# Fitting a minibinder to a Spo0E-like protein

How can a binder cover exposed hydrophobic side chains while accommodating the charged groups beside them? That is the problem posed by this largely helical site on a Spo0E-like sporulation regulatory protein from Brevibacillus.

Target sequence: MNGMELVEFLRETENKMIHIHRAIDHISNEPTLKESVAVLTEVITDYQSQTDKVKSTLRHMDVNPHQGKHQHEDDSEE

Starting 84-residue minibinder: SQKERLREITAAYEAAKKGGLEDAKAVYSQAINLFGEIRPDAARRIKKDFDDWFENSPDSDERKARTALYKIEALLELTSFLLN

In silico complex, binder last:
Amino acid sequence: MNGMELVEFLRETENKMIHIHRAIDHISNEPTLKESVAVLTEVITDYQSQTDKVKSTLRHMDVNPHQGKHQHEDDSEE
Amino acid sequence: SQKERLREITAAYEAAKKGGLEDAKAVYSQAINLFGEIRPDAARRIKKDFDDWFENSPDSDERKARTALYKIEALLELTSFLLN
């Protein structure tokens, strides 16, 4: 759970959010599935709130850059 | 494990795209059950809504299968979020 892992988590999460929103959009075209849309929206909103907490943590790590400099990859050449 | 079940259901979902309504319903049952292990109240509401729609909708079997596939996709993506 370091800063690199948090950034990758956010990228993966944002991509999945795009896919989920597209899927919800397709379901919304069905006139009688409003409860499904409401429930999926509730779940994704809750998950978005958790993701916002991760984003906040990452922003505070940017003012404390200690996490980023690793120990770390060397410049290796072959 | 739940991640292994997710991978298996995802593979079944890809296969169900080429199938009919019964194939889609079978995969939907697996997807909603796995999602329900993580979010049981949400799964119950989604399943009830889908079951009510399926019973009352005048849509063709092919259109119902496509709607089920959209729900499966949403469930699998959300399950992936919640397991990672």
């Amino acid at each position: 759970m370091n800063g690199m892992e948090l950034v990758e988590f956010l990228r993966e999460t944002e991509n999945k959010m795009i896919h989920i929103h597209r899927a919800i959009d397709h379901i919304s075209n069905e006139p009688t599935l409003k409860e499904s849309v409401a429930v999926l929206t509730e779940v994704i909103t809750d998950y978005q709130s958790q993701t916002d907490k991760v984003k906040s943590t990452l922003r505070h790590m940017d003012v404390n850059p200690h996490q980023g400099k690793h120990q770390h990859e060397d410049d290796s050449e072959e | 494990s739940q991640k292994e079940r997710l991978r298996e259901i995802t593979a079944a979902y890809e296969a169900a795209k080429k199938g009919g309504l019964e194939d889609a319903k079978a995969v939907y049952s697996q997807a909603i059950n796995l999602f329900g292990e993580i979010r049981p109240d949400a799964a119950r509401r989604i399943k009830k809504d889908f079951d009510d729609w399926f019973e009352n909708s005048p849509d063709s079997d092919e259109r119902k299968a496509r709607t089920a596939l959209y729900k499966i996709e949403a469930l699998l993506e959300l399950t992936s979020f919640l397991l990672n």

All structures and binding outcomes here come from computation, not experiment. Each variant carries mutations in the binder and is compared with the incumbent, the best design so far.

## Variant 1

What do Arg45His and Thr67Lys do together?

Result: Predicted affinity decreases. In the incumbent, Arg45 forms salt bridges with target Glu35 and Glu42, while Thr67 rests against target Glu30. A shorter, mostly neutral histidine may forfeit those bridges, but the variant cannot be placed reliably.

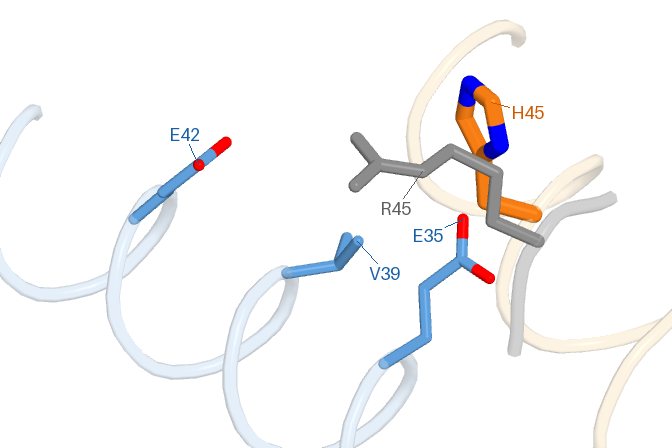
Arg45His is shown with the old side chain gray, the new one orange, and target Glu35, Val39 and Glu42 blue. Here and below, any dashes link polar atoms that lie close in one sampled model; the text counts only contacts that most of the models share.

## Variant 2

How does the combination Arg39Ile, Asp49Trp, Ala74Met and Glu77Tyr fare?

Result: Predicted affinity is lower. The mutations remove the side chains that form a salt bridge with target Asp46 and hydrogen bonds with target Ser36. Either loss could matter, though the new binding geometry is uncertain.

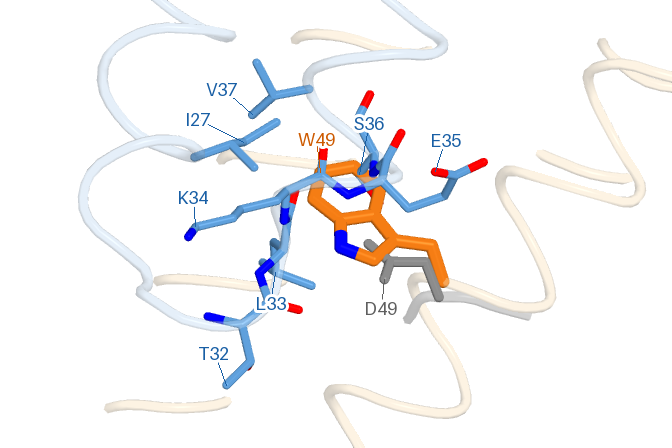
Asp49Trp is overlaid on the earlier pose near target Leu33, Glu35 and Ser36.

## Variant 3

What follows from pairing Arg45His with Phe81Arg?

Result: The pair lowers predicted affinity. Binder Phe81 lies against a patch including target Met17, Ile20 and Tyr47, where a charge may be unwelcome. With no dependable model and Arg45 also changed, the cause stays open.

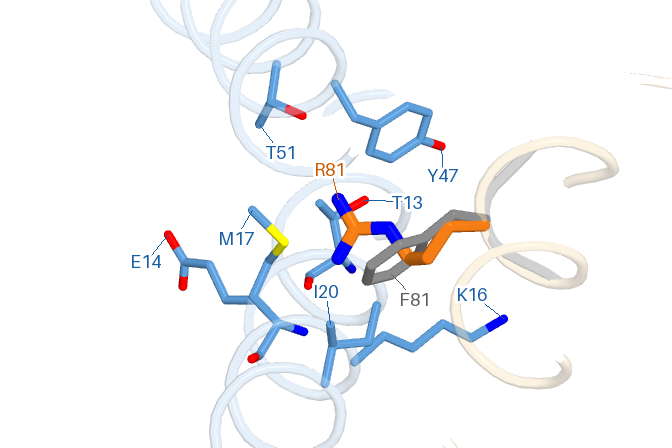
Phe81Arg is overlaid on the earlier pose near target Met17, Ile20 and Tyr47.

## Variant 4

Does Glu77Ile make a difference?

Result: Predicted affinity is about the same, and the incumbent stays. Isoleucine keeps the contacts with target His19 and Ile20 and adds target Lys16, suggesting that the negative charge is dispensable here.

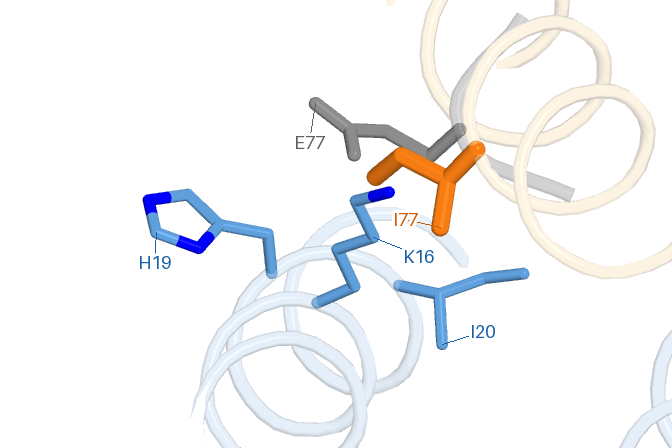
Glu77Ile appears with target Lys16, His19 and Ile20.

## Variant 5

What happens with Ala42His, Arg45Trp, Phe81Glu and Asn84Glu?

Result: Predicted affinity decreases. Tryptophan cannot reproduce the salt bridges to target Glu35 and Glu42, and binder position 81 trades a hydrophobic ring for a charge. These are only possible causes, since no trustworthy complex emerges.

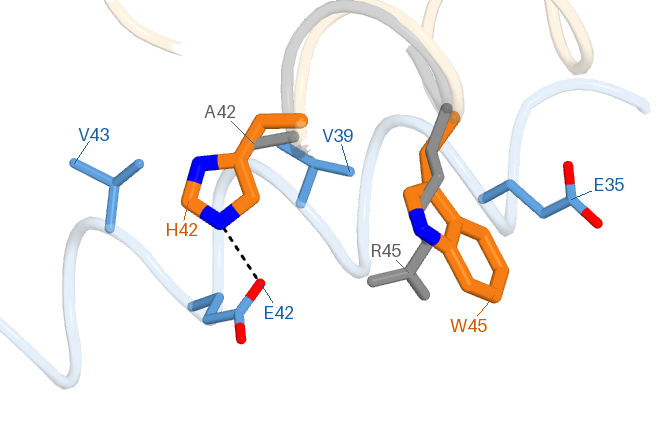
Arg45Trp and Ala42His appear with target Glu35, Val39, Glu42 and Val43.

## Variant 6

How do Ala42Leu, Trp53Lys, Ala74Leu and Glu77Gln affect the design?

Result: This variant has lower predicted affinity. Both alanines only graze the target, while Trp53 leans on target Leu33. Crowding by the leucines or loss of the ring could contribute, but the new contacts are unresolved.

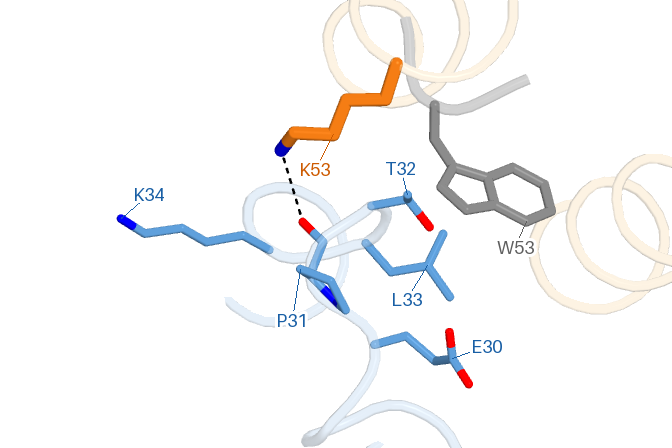
Trp53Lys is shown beside target Glu30, Thr32 and Leu33.

## Variant 7

What does Tyr70Glu, in binder helix 4, do?

Result: Predicted affinity increases greatly, making this the incumbent. Tyrosine lies against target His26, whereas glutamate merely brushes target Ile27, which hardly explains the gain. Altered seating may: binder Phe50 now meets target Leu33 and Ser36, and binder Asp59 no longer sits near the like-charged target Glu30.

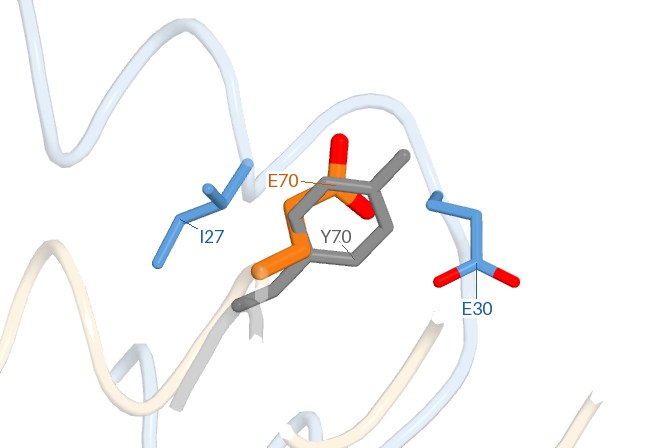
Tyr70Glu appears with target Ile27 and Glu30, with the old binder laid onto the new pose.

## Variant 8

What comes of Phe35Gln, Arg45Ala, Glu77Lys and Leu78Val?

Result: Predicted affinity is far lower. Alanine cannot keep Arg45's salt bridges, and valine may fall short of target Leu40, Val43 and Ile44, which Leu78 reaches. Glu77's hydrogen bond to target His19 is also at risk. The model is too uncertain to confirm any of this.

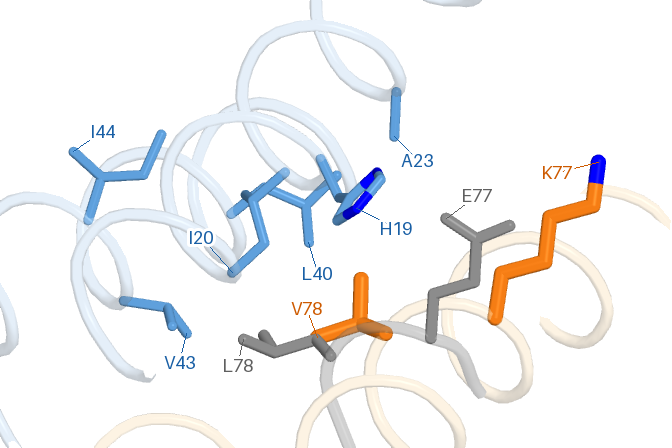
Leu78Val and Glu77Lys appear with target His19, Leu40, Val43 and Ile44.

## Variant 9

How does the binder respond to Ala42Arg, Asp49Ser, Leu78Trp and Leu82Tyr?

Result: Predicted affinity decreases sharply. Both incumbent leucines touch target Val43, where larger rings might crowd, and serine may miss Asp49's hydrogen bonds. No reliable arrangement is available to test either idea.

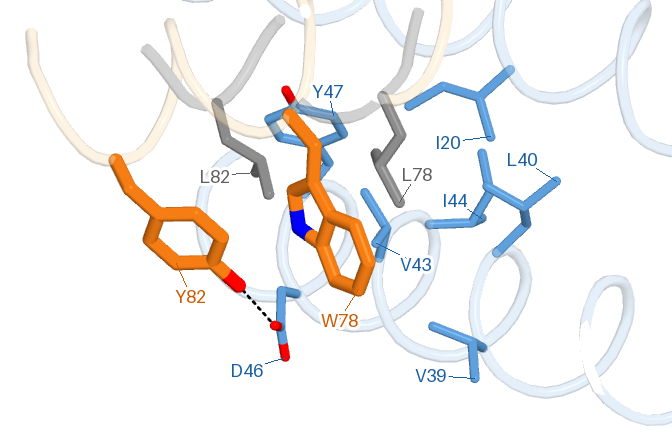
Leu78Trp and Leu82Tyr are shown with target Leu40, Val43, Ile44 and Tyr47.

## Variant 10

What is the effect of Phe81Leu alone?

Result: Predicted affinity is much lower. Leucine retains target Lys16 and Tyr47 but loses target Thr13, Met17, Ile20 and Ile44. Binder Asp59 also returns to the vicinity of target Glu30, so the cost may reflect lost packing, renewed repulsion or both.

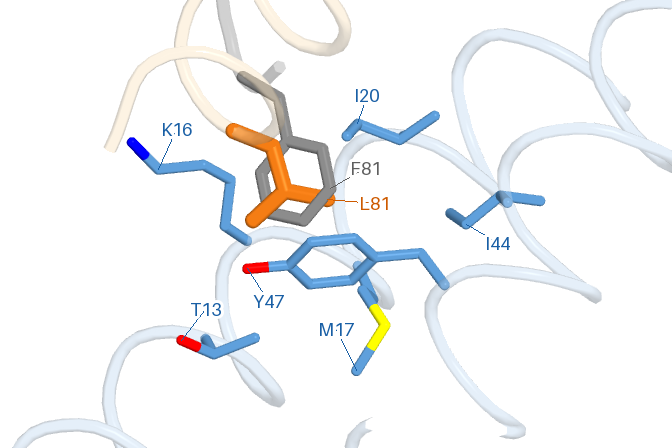
Phe81Leu appears with target Lys16, Met17, Ile20 and Tyr47.

## Variant 11

Where do Arg45Pro, Ile46Val, Asp49Glu and Leu82Gly leave the design?

Result: Predicted affinity decreases. Proline still touches target Val39 but loses the salt bridges, and it may strain binder helix 3. Val46 keeps its predecessor's partners, Glu49 brings its charge near target Glu35, and Gly82 scarcely reaches target Tyr47. Their individual effects cannot be separated.

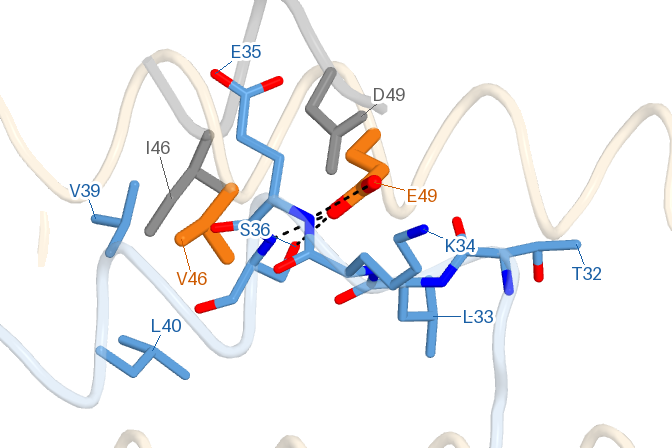
Asp49Glu and Ile46Val appear with target Glu35, Ser36, Val39 and Leu40.

## Variant 12

What happens when Asp49Glu accompanies Glu70Tyr?

Result: A large decrease in predicted affinity follows. Glu49 adds a hydrogen bond to the backbone of target Lys34, and Tyr70 regains target His26. However, binder Lys71 loses its bond to the backbone of target Ile27, and binder Asp59 approaches target Glu30, suggesting less favorable seating.

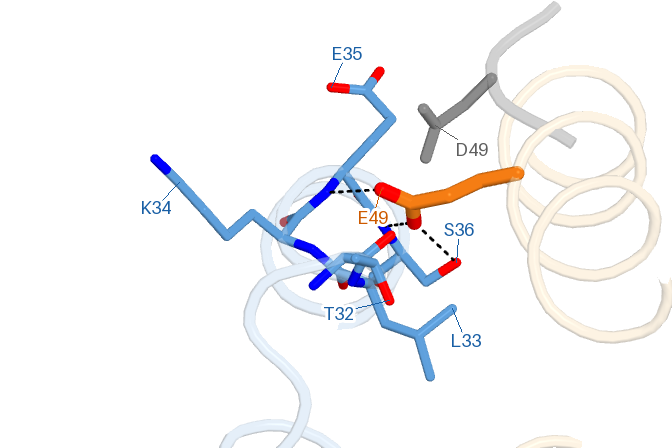
Asp49Glu is shown with target Thr32 through Ser36.

## Variant 13

What does Asp49Glu do by itself?

Result: Predicted affinity is far lower, so variant 7 remains the incumbent. Glutamate keeps the hydrogen bonds to target Glu35 and Ser36 and adds one to the backbone of target Lys34, but binder Phe50 loses target Leu33 and Ser36. In this background, the extra methylene may displace neighboring contacts.

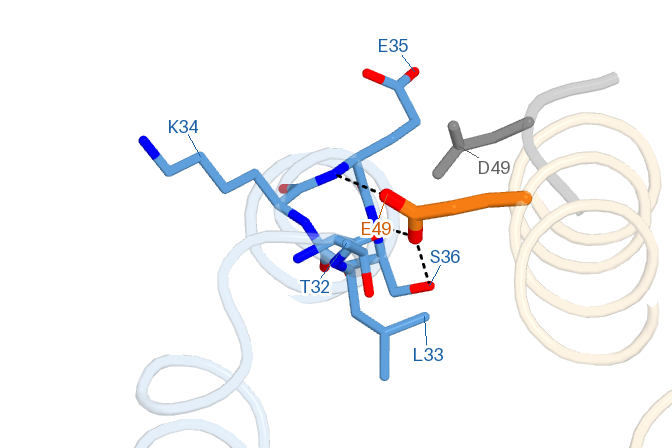
Asp49Glu appears beside target Leu33, Lys34, Glu35 and Ser36.

## Variant 14

How do Asp49Glu, Glu70Tyr, Lys71Ala and Glu77Leu fare together?

Result: Predicted affinity is higher, and all four mutations enter the incumbent. Glu49 bonds to the target backbone from Lys34 to Ser36. Ala71 gives up lysine's contacts, including a salt bridge with target Glu30, while Tyr70 spreads across target Ala23, His26 and Ile27. Leu77 exchanges a hydrogen bond to target His19 for packing against target Lys16, His19 and Ile20.

Only Lys71Ala and Glu77Leu distinguish this from variant 12, so one or both reverse the outcome, perhaps by letting helix 4 settle against nonpolar surface.

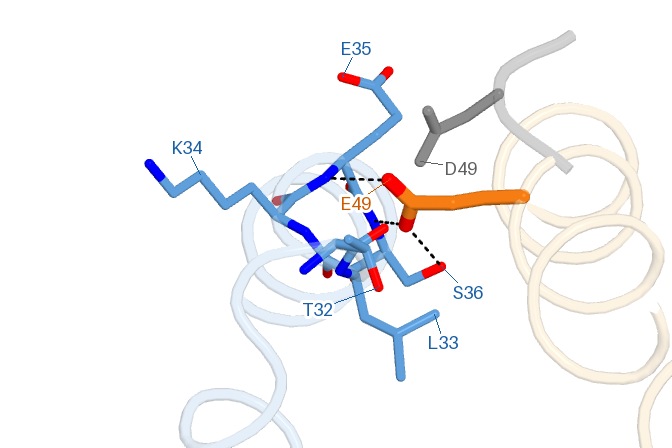
Asp49Glu is drawn with target Thr32 through Ser36.

## Variant 15

What do Arg45Lys and Phe50Tyr change?

Result: Predicted affinity decreases. Tyr50 keeps the contacts with target Leu33 and Ser36, but Lys45 loses the salt bridges to target Glu35 and Glu42. Arginine's reach and broad guanidinium group may matter beyond its charge, although the tyrosine could also contribute.

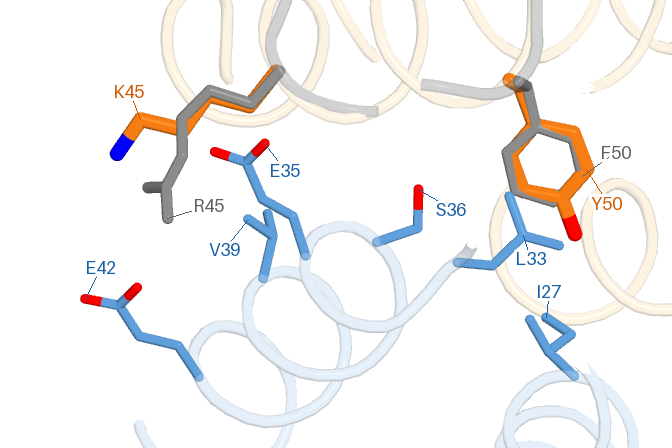
Arg45Lys and Phe50Tyr appear with target Leu33, Glu35, Ser36 and Glu42.

## Variant 16

What is the outcome of Asp59Val with Phe81Ser?

Result: Predicted affinity increases, and both mutations are carried forward. Val59 removes a negative charge from the binder loop near target Glu30, while Ser81 keeps only target Tyr47 among the ring's partners. Binder Trp53 gains a hydrogen bond to target Thr32, and binder Thr67 meets target Ile27 and Glu30. Relieved repulsion may outweigh lost packing, but neither mutation is tested alone.

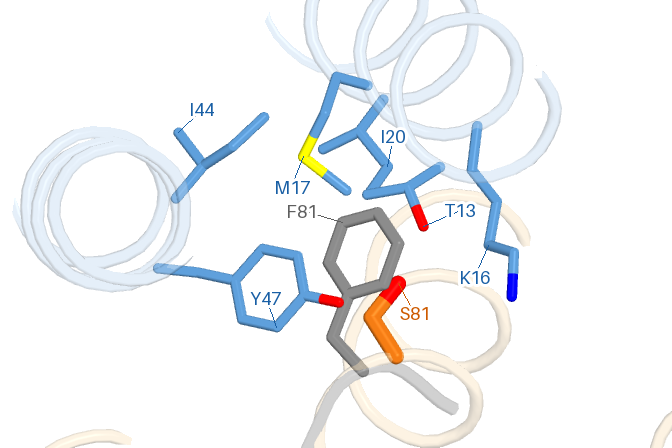
Phe81Ser is shown with target Lys16, Met17, Ile20 and Tyr47.

## Variant 17

How does the set Ile46Ser, Glu49Trp, Arg63Tyr and Tyr70Thr compare?

Result: Its predicted affinity is much lower. Ser46 makes little contact with target Val39 and Leu40, and Trp49 loses the hydrogen bonds to target Glu35 and Ser36. Tyr63 forfeits a salt bridge with target Glu30, and Thr70 loses target His26. Several of these losses probably contribute.

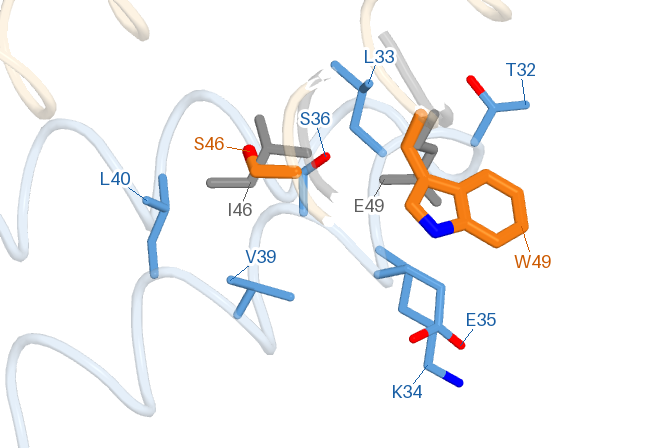
Glu49Trp and Ile46Ser appear with target Glu35, Ser36, Val39 and Leu40.

## Variant 18

Does Leu77Tyr make a difference?

Result: Predicted affinity is essentially unchanged, so Leu77 stays. Either side chain lies against target Lys16, His19 and Ile20, suggesting that this surface accommodates a ring without rewarding it.

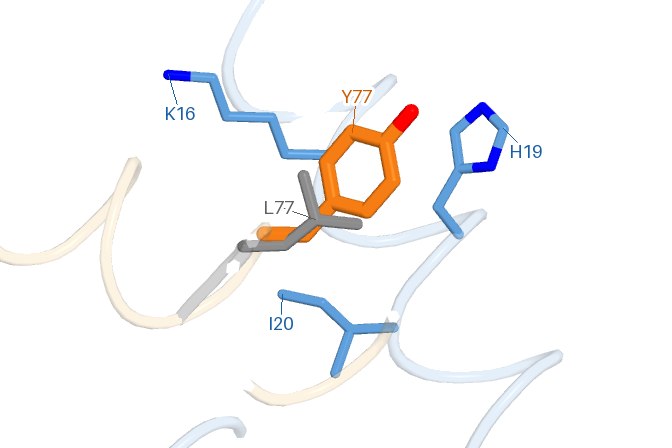
Leu77Tyr appears with target Lys16, His19 and Ile20.

## What this target wants from a binder

The best design is variant 16, with far higher predicted affinity than the start. It carries Asp49Glu, Asp59Val, Lys71Ala, Glu77Leu and Phe81Ser, with position 70 restored to tyrosine.

Final sequence: SQKERLREITAAYEAAKKGGLEDAKAVYSQAINLFGEIRPDAARRIKKEFDDWFENSPVSDERKARTALYAIEALLLLTSSLLN

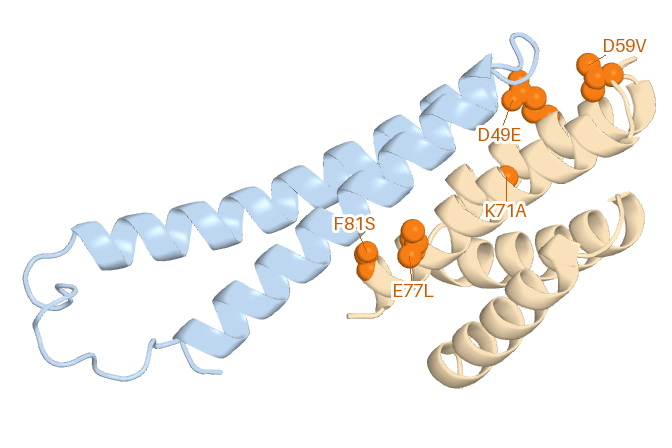
The final complex shows the target in pale blue, the binder in pale orange, and side chains that differ from the start as orange spheres.

On binder helix 3, the predictions favor Arg45 for pairing with target Glu35 and Glu42, and a carboxylate at 49 for bonding to the backbone of target Glu35 and Ser36. Hydrophobic binder residues Ile46, Phe50 and Trp53 together cover target Leu33, Val39 and Leu40.

On helix 4, the favored design sets Arg63 against target Glu30, Tyr70 across target His26 and Ile27, leucine or tyrosine at 77 against target Ile20, and Leu78 against target Val43 and Ile44. Many of these preferences rest on modelled contacts and combined mutations rather than isolated tests.

The predictions argue against replacing Arg45, stripping away the central hydrophobic contacts, or leaving an acidic loop residue near target Glu30. Binder positions 49, 70 and 81 appear to depend on context, so a substitution there is best judged together with the rest of the interface.